# Side-chain changes in a minibinder for a MoaD/ThiS family protein

Target, a MoaD/ThiS family protein from Chloroflexota, or possibly one domain of it: MAISVKLFMTLVPLSKSKKSNLSVDWFDGITAQHILEAEEFSEQDQEAIAVVINSVQAQPDDPLNDGDEVDLLVNLQGGSARQ

Starting binder, 68 residues: SDKTERLILVQKFFSAVDSYYEGKPSFEKRLKAWEYLDEKLSKLSIEDLKKKGESWLEEVYKEIDKLQ

Predicted structure:
């Protein structure tokens, strides 16, 4: 029971693991927010991170299912993320 | 921090590509373009990012058009 996570290369230096591809154990209620916290992204950096689930734009607090493919990338709406 | 400063600079380029793509193809194709941009930007230092201008962006636009 795992979630496949890809961090865009521009995010990798900000992460704890320094890995672009992760396998995260699924549990009921897991969200991308949990993954961001596990990788120790700062709150400021998290504002600049967008979440994509199974090639569909999503939110950090959207629930993840077993087998989901998550992409984490630089926020495409730069205005709100510049803070 | 320098890492956060770099991220802010990178967002400028993502914003430029987002503006270029206004009214253009499916989210999946736009995501491919963003993956291309991500790879190009990941190789650049903060100093290099500050030097990149319109001619570099034109090359990026040419490449992402091929992803259509």

The binder's first helix lies against target Thr10, Leu14, Asp45 and Val74. Its second helix meets the target loop around Ser55, a hydrophobic patch of Phe8, Leu73 and Leu76, and the start of a helix at Met9 and Thr10.

All structures and binding outcomes here are computed predictions, not measurements. Each mutant is made from, and compared with, the best binder so far, called the incumbent.

## Mutant 1

Binder Gln11 touches target Val74, Asp18 grazes target Leu76, Phe27 covers target Val52 and Ser55 through Gln57, and Asp38 hydrogen-bonds to target Met9 and Thr10. What does Gln11→His + Asp18→Lys + Phe27→Tyr + Asp38→Thr do?

It is predicted to destabilize the complex greatly, and the starting design stays. No reliable pose emerges. Losing the aspartate's hydrogen bonds is a plausible cause, but the four changes cannot be separated.

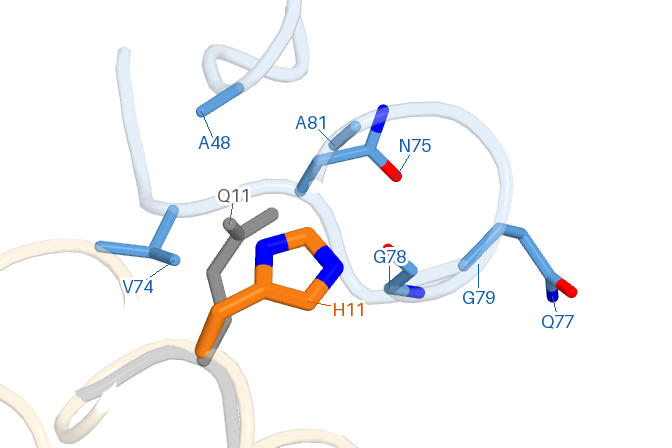
Gln11→His is overlaid on the incumbent's pose near target Ala48, Val74 and Gln77, with the old side chain gray, the new one orange and target residues blue. Throughout, dashed lines are the polar contacts of just the one model drawn; the discussion ignores those that don't recur across predictions.

## Mutant 2

Binder Lys3 touches target Leu14, hydrogen-bonds to the Pro13 backbone and sits near the like charge of Lys18. How does Lys3→Arg fare?

Predicted stability is about the same, so the incumbent remains. Arginine keeps the Leu14 contact and forms a salt bridge with target Asp45, but the Pro13 bond goes, and binder Thr4 loses target Gln44 and Asp45. Gains and losses may cancel.

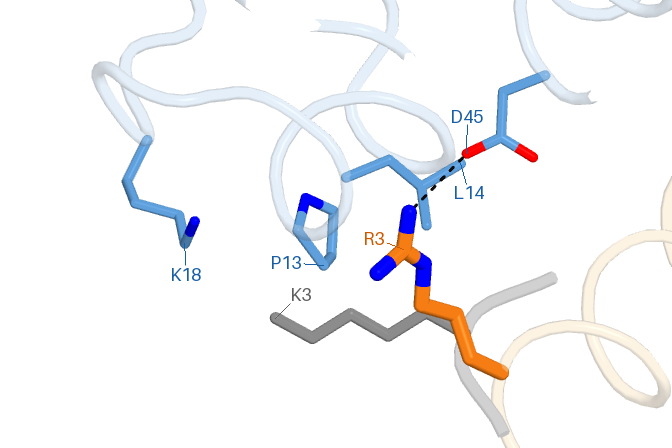
Lys3→Arg is shown with target Pro13, Leu14, Lys18 and Asp45.

## Mutant 3

Binder Asp38 rests against target Phe8 and Met9, hydrogen-bonding to the Met9 and Thr10 backbone and the Thr10 side chain. What follows from Asp38→Val?

This change is predicted to destabilize the complex severely and is dropped. The binder cannot be placed with confidence. A carboxylate suits the free backbone NH groups at the start of a helix, and valine probably leaves them without a partner.

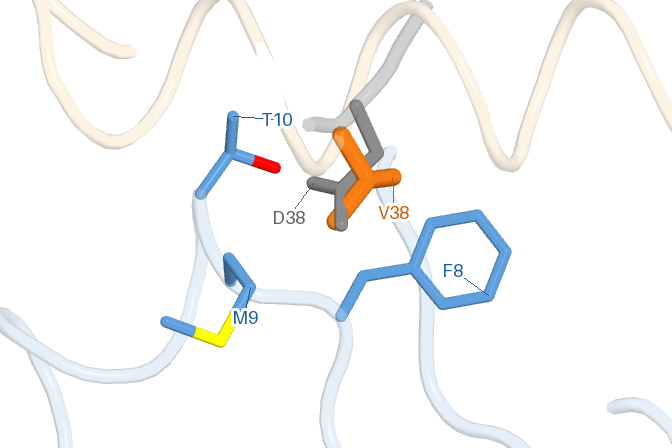
Asp38→Val is overlaid on the incumbent's pose beside target Phe8, Met9 and Thr10.

## Mutant 4

Binder Asp18, on the first helix, only just reaches target Leu76. Does Asp18→Glu matter?

It is predicted to leave stability essentially unchanged and is not kept. The longer side chain does lie against Leu76, but a charged residue at the rim probably gains little from that contact.

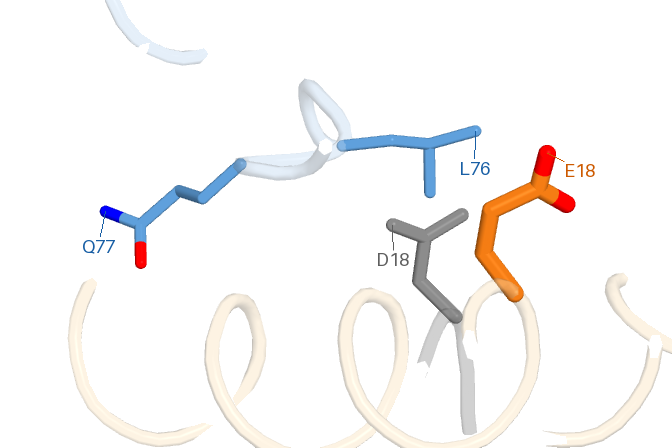
Asp18→Glu appears near target Leu76 and Gln77.

## Mutant 5

Binder Ser19, also on the first helix, has no lasting contact with the target. What is the effect of Ser19→Asn?

It is predicted to stabilize the complex, and this mutant becomes the incumbent. Asparagine makes no lasting contact either, while binder Phe14 loses target Leu76. The contacts do not explain the gain.

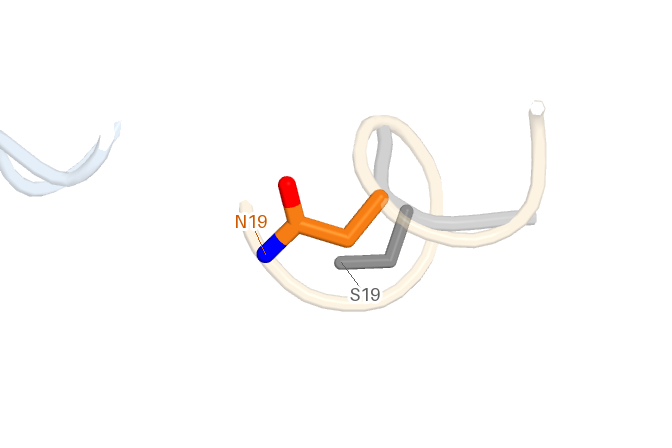
Ser19→Asn is shown with no target residue close enough to draw.

## Mutant 6

Binder Trp34, on the second helix, lies on target Phe8, Leu73 and Leu76. What happens with Trp34→Ile?

The change is predicted to stabilize the complex and is carried forward. Isoleucine retains only Leu76, but binder Leu31 now reaches target Phe8, binder Phe14 regains target Leu76, and binder Glu28 meets target Ser55. Binder Lys3 no longer sits near target Lys18, though binder Leu7 loses target Ala48 and Val74. Removing the bulky ring may let its neighbors settle onto the patch.

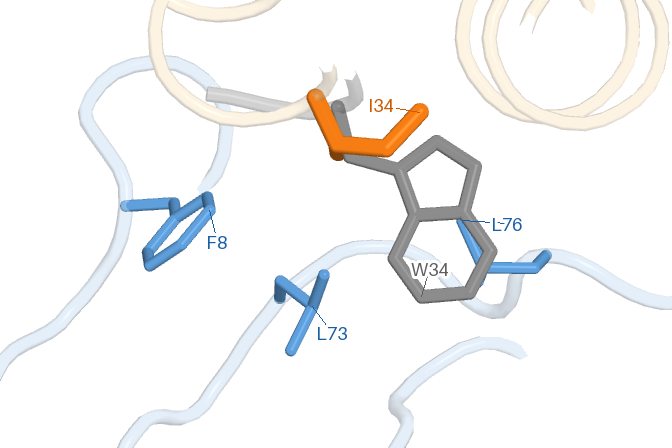
Trp34→Ile faces target Phe8, Leu73 and Leu76.

## Mutant 7

Binder Gln11 still touches target Val74, and Asp38 still hydrogen-bonds to target Met9 and Thr10. How does Gln11→Leu + Asp38→Leu compare?

The pair is predicted to destabilize the complex greatly and is discarded. There is no dependable pose to inspect. Leucine, like valine, cannot replace the aspartate's hydrogen bonds, although position 11 may contribute too.

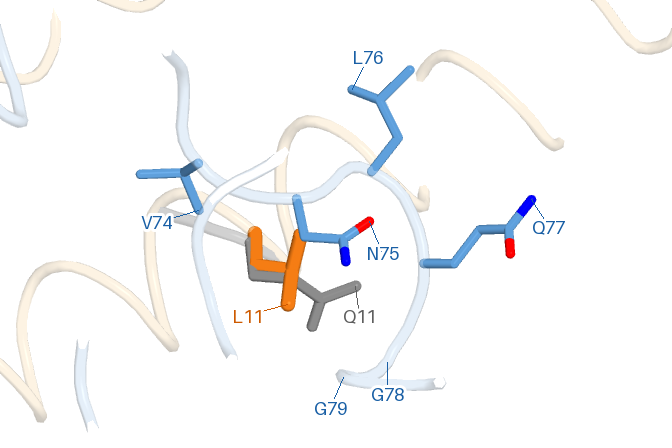
Gln11→Leu is overlaid on the incumbent's pose along target Val74 through Gly79.

## Mutant 8

Binder Ser42 touches target Met9 and Thr10, while Ile64, on the binder's fourth helix, has no persistent target contact. What comes of Ser42→Ala + Ile64→Phe?

Together they are predicted to stabilize the complex, giving a new incumbent. Ala42 keeps both partners and Phe64 gains none, so the contacts offer no explanation. Alanine may favor the helix and suit the nonpolar methionine, or phenylalanine may improve the binder's own packing.

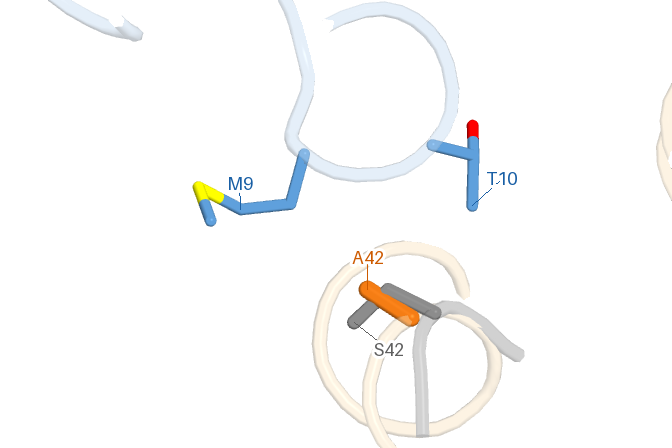
Ser42→Ala sits beside target Met9 and Thr10.

## Mutant 9

Binder Val10, on the first helix, nestles against target Thr10 and Val74. What does Val10→Ser do?

It is predicted to destabilize the complex sharply, so valine stays. Serine holds neither partner, and binder Leu31 loses target Leu73. Binder Lys3 regains target Pro13 but again approaches Lys18. A small polar side chain probably leaves a nonpolar gap unfilled.

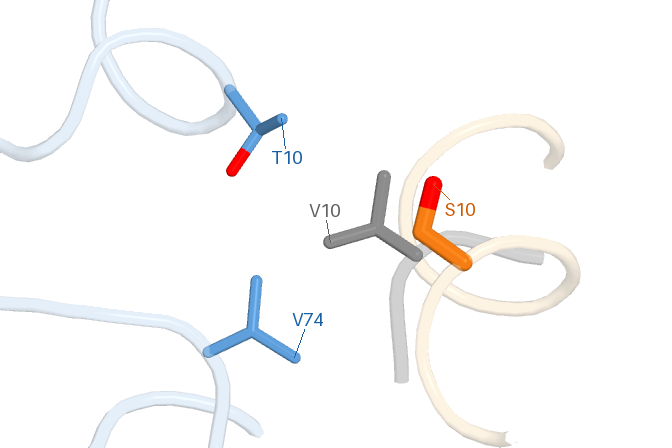
Val10→Ser is shown with target Thr10 and Val74.

## Mutant 10

Binder Leu7 contacts target Leu14 and Asp45. How does the complex respond to Leu7→Phe?

The change is predicted to destabilize it, and the incumbent stands. The ring keeps both partners and adds target Ala48, Ile49 and Val74, while binder Phe27 picks up target Val56. More contacts need not mean a better fit: the ring may crowd a space that suits leucine.

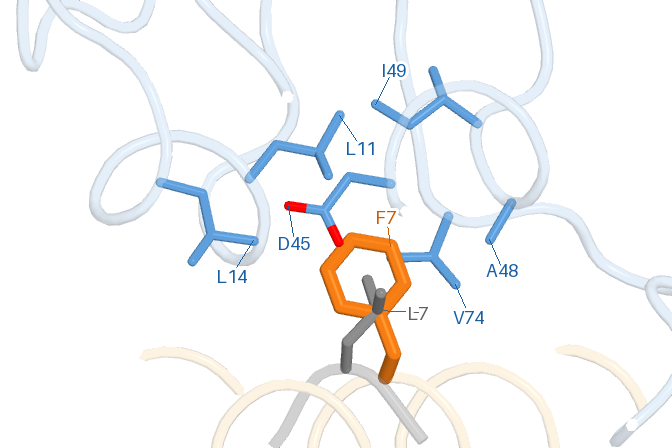
Leu7→Phe appears among target Leu14, Asp45, Ala48, Ile49 and Val74.

## Mutant 11

In the present incumbent, binder Lys3 touches only target Leu14. What does Lys3→Arg do in this setting?

Again, predicted stability hardly moves, and lysine is retained. Arginine keeps Leu14 and pairs with target Asp45, while binder Gln11 hydrogen-bonds to the target Gln77 backbone. The salt bridge may only just repay the cost of taking its charges from water.

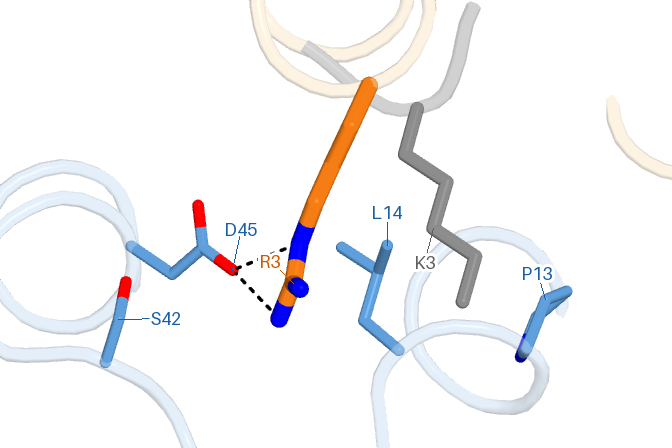
Lys3→Arg lies near target Pro13, Leu14, Ser42 and Asp45.

## Mutant 12

With binder Lys3 still resting on target Leu14, what follows from Lys3→Phe?

This mutant is predicted to destabilize the complex and is set aside. The ring also touches Leu14, binder Gln11 bonds to the target Asn75 backbone, and binder Phe27 reaches target Val56. No lost contact explains the result, but a positive charge may be preferable near target Asp45.

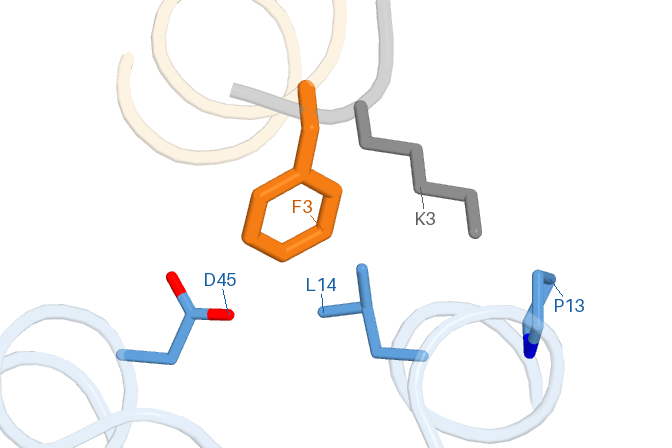
Lys3→Phe is shown with target Pro13, Leu14 and Asp45.

## Mutant 13

On the binder's second helix, Phe27 touches target Val52, Ser55 and Gln57, and Leu31 touches target Phe8, Val52 and Leu73. Binder Arg30 and Leu41 graze target Gln57 and Thr10, respectively. How does Phe27→Met + Arg30→Glu + Leu31→Ile + Leu41→Met fare?

It is predicted to destabilize the complex greatly and is not adopted. Met27 holds only target Ser55, and Ile31 merely brushes target Phe8, Val52 and Asp71. Glu30 and Met41 remain marginal, though binder Ile34 gains target Phe8. Thinner packing at positions 27 and 31 is a likely cause, but no change is isolated.

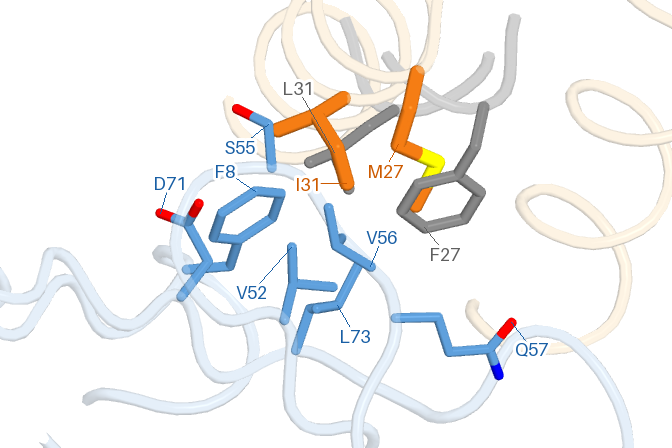
Phe27→Met + Leu31→Ile face target Phe8, Val52, Ser55, Gln57 and Leu73.

## Mutant 14

Binder Phe27 spans target Val52, Ser55 and Gln57. What is the effect of Phe27→Val alone?

It is predicted to destabilize the complex, so the ring stays. Valine scarcely reaches Ser55, binder Glu28 loses that same residue, and binder Leu31 loses target Leu73. Valine seems too short to support this end of the helix against the target.

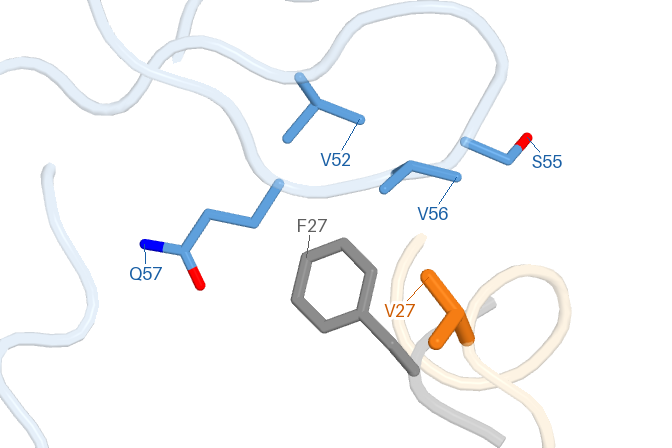
Phe27→Val appears beside target Val52, Ser55, Val56 and Gln57.

## Mutant 15

Starting from the same ring on target Val52, Ser55 and Gln57, what does Phe27→Leu do?

It too is predicted to destabilize the complex and is dropped. Leucine touches target Val56 and Gln57 but gives up Val52 and Ser55. Taken with valine, this suggests that the site needs the ring's breadth as well as its hydrophobicity.

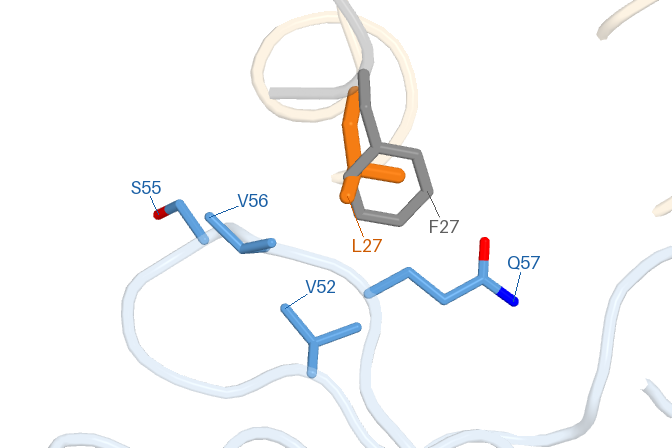
Phe27→Leu is drawn with target Val52, Ser55, Val56 and Gln57.

## Mutant 16

Binder Lys3, Gln11, Asp18 and Glu28 touch target Leu14, Val74, Leu76 and Ser55, respectively. What comes of Lys3→Leu + Gln11→Leu + Asp18→Gly + Glu28→Ser?

The set is predicted to destabilize the complex severely, and the incumbent holds. Leu11 lies against target Ala48 and Val74, but Leu3 only grazes target Asp45, and Gly18 and Ser28 have no lasting partners. Lost rim contacts, the missing positive charge and a helix-loosening glycine could all contribute.

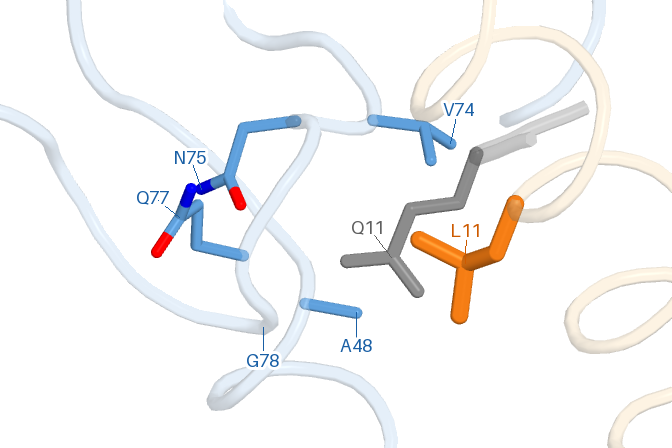
Gln11→Leu is shown near target Ala48, Val74, Asn75 and Gln77.

## Mutant 17

Binder Lys3 touches target Leu14 and Glu28 touches target Ser55, while binder Arg6 and Phe13 have no lasting target contact. What comes of Lys3→Arg + Arg6→Tyr + Phe13→Leu + Glu28→Lys?

The set is predicted to stabilize the complex, and this mutant becomes the incumbent. Arg3 lies against target Leu14 and Asp45, with a backbone hydrogen bond to the first and a salt bridge to the second. Tyr6 meets target Thr10, Lys28 keeps target Ser55, and Leu13 stays off the interface.

Elsewhere, binder Thr4, Gln11 and Phe27 gain target Gln44, Gln77 and Leu76, respectively. Binder Asp38 loses its packing against target Thr10 but keeps its hydrogen bonds. Since Lys3→Arg alone is neutral twice, the gain probably needs another change, perhaps the tyrosine.

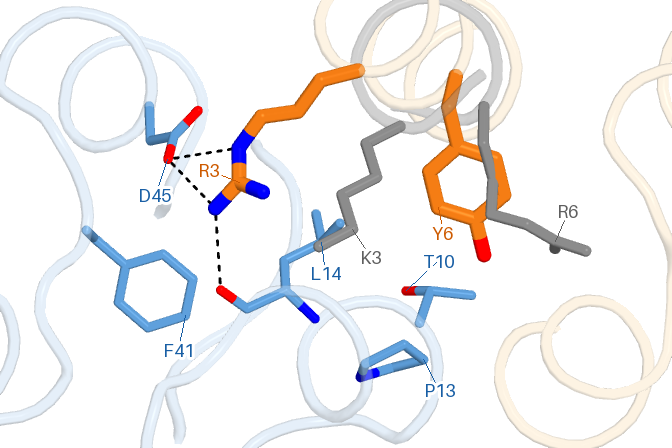
Lys3→Arg + Arg6→Tyr appear with target Thr10, Pro13, Leu14, Phe41 and Asp45.

## The resulting design

Mutant 17 is the best overall, with a complex predicted to be far more stable than the starting one. It carries Lys3→Arg + Arg6→Tyr + Phe13→Leu + Ser19→Asn + Glu28→Lys + Trp34→Ile + Ser42→Ala + Ile64→Phe.

Its sequence: SDRTEYLILVQKLFSAVDNYYEGKPSFKKRLKAIEYLDEKLAKLSIEDLKKKGESWLEEVYKEFDKLQ

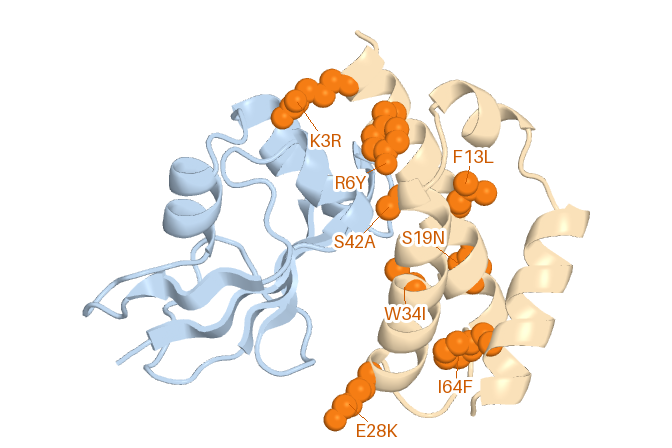
The whole final complex shows the target in pale blue and the binder in pale orange, with side chains that differ from the start as orange spheres.

## What this target wants from a binder

On the binder's second helix, the predictions favor aspartate at 38, hydrogen-bonded to target Met9 and Thr10, and phenylalanine at 27, against target Val52 and Gln57. Between them, medium aliphatic side chains at 31 and 34 cover target Phe8, Leu73 and Leu76, with isoleucine preferred to tryptophan at 34.

On the first helix, they favor nonpolar valine at 10 against target Thr10 and Val74, leucine at 7, and lysine or arginine at 3 near target Leu14 and Asp45. Binder Tyr6 and Ala42 are supported only in combination with other changes.

The predictions argue against removing the carboxylate at 38, placing a small polar residue at 10, trading the ring at 27 for an aliphatic side chain, or putting phenylalanine at 3 or 7.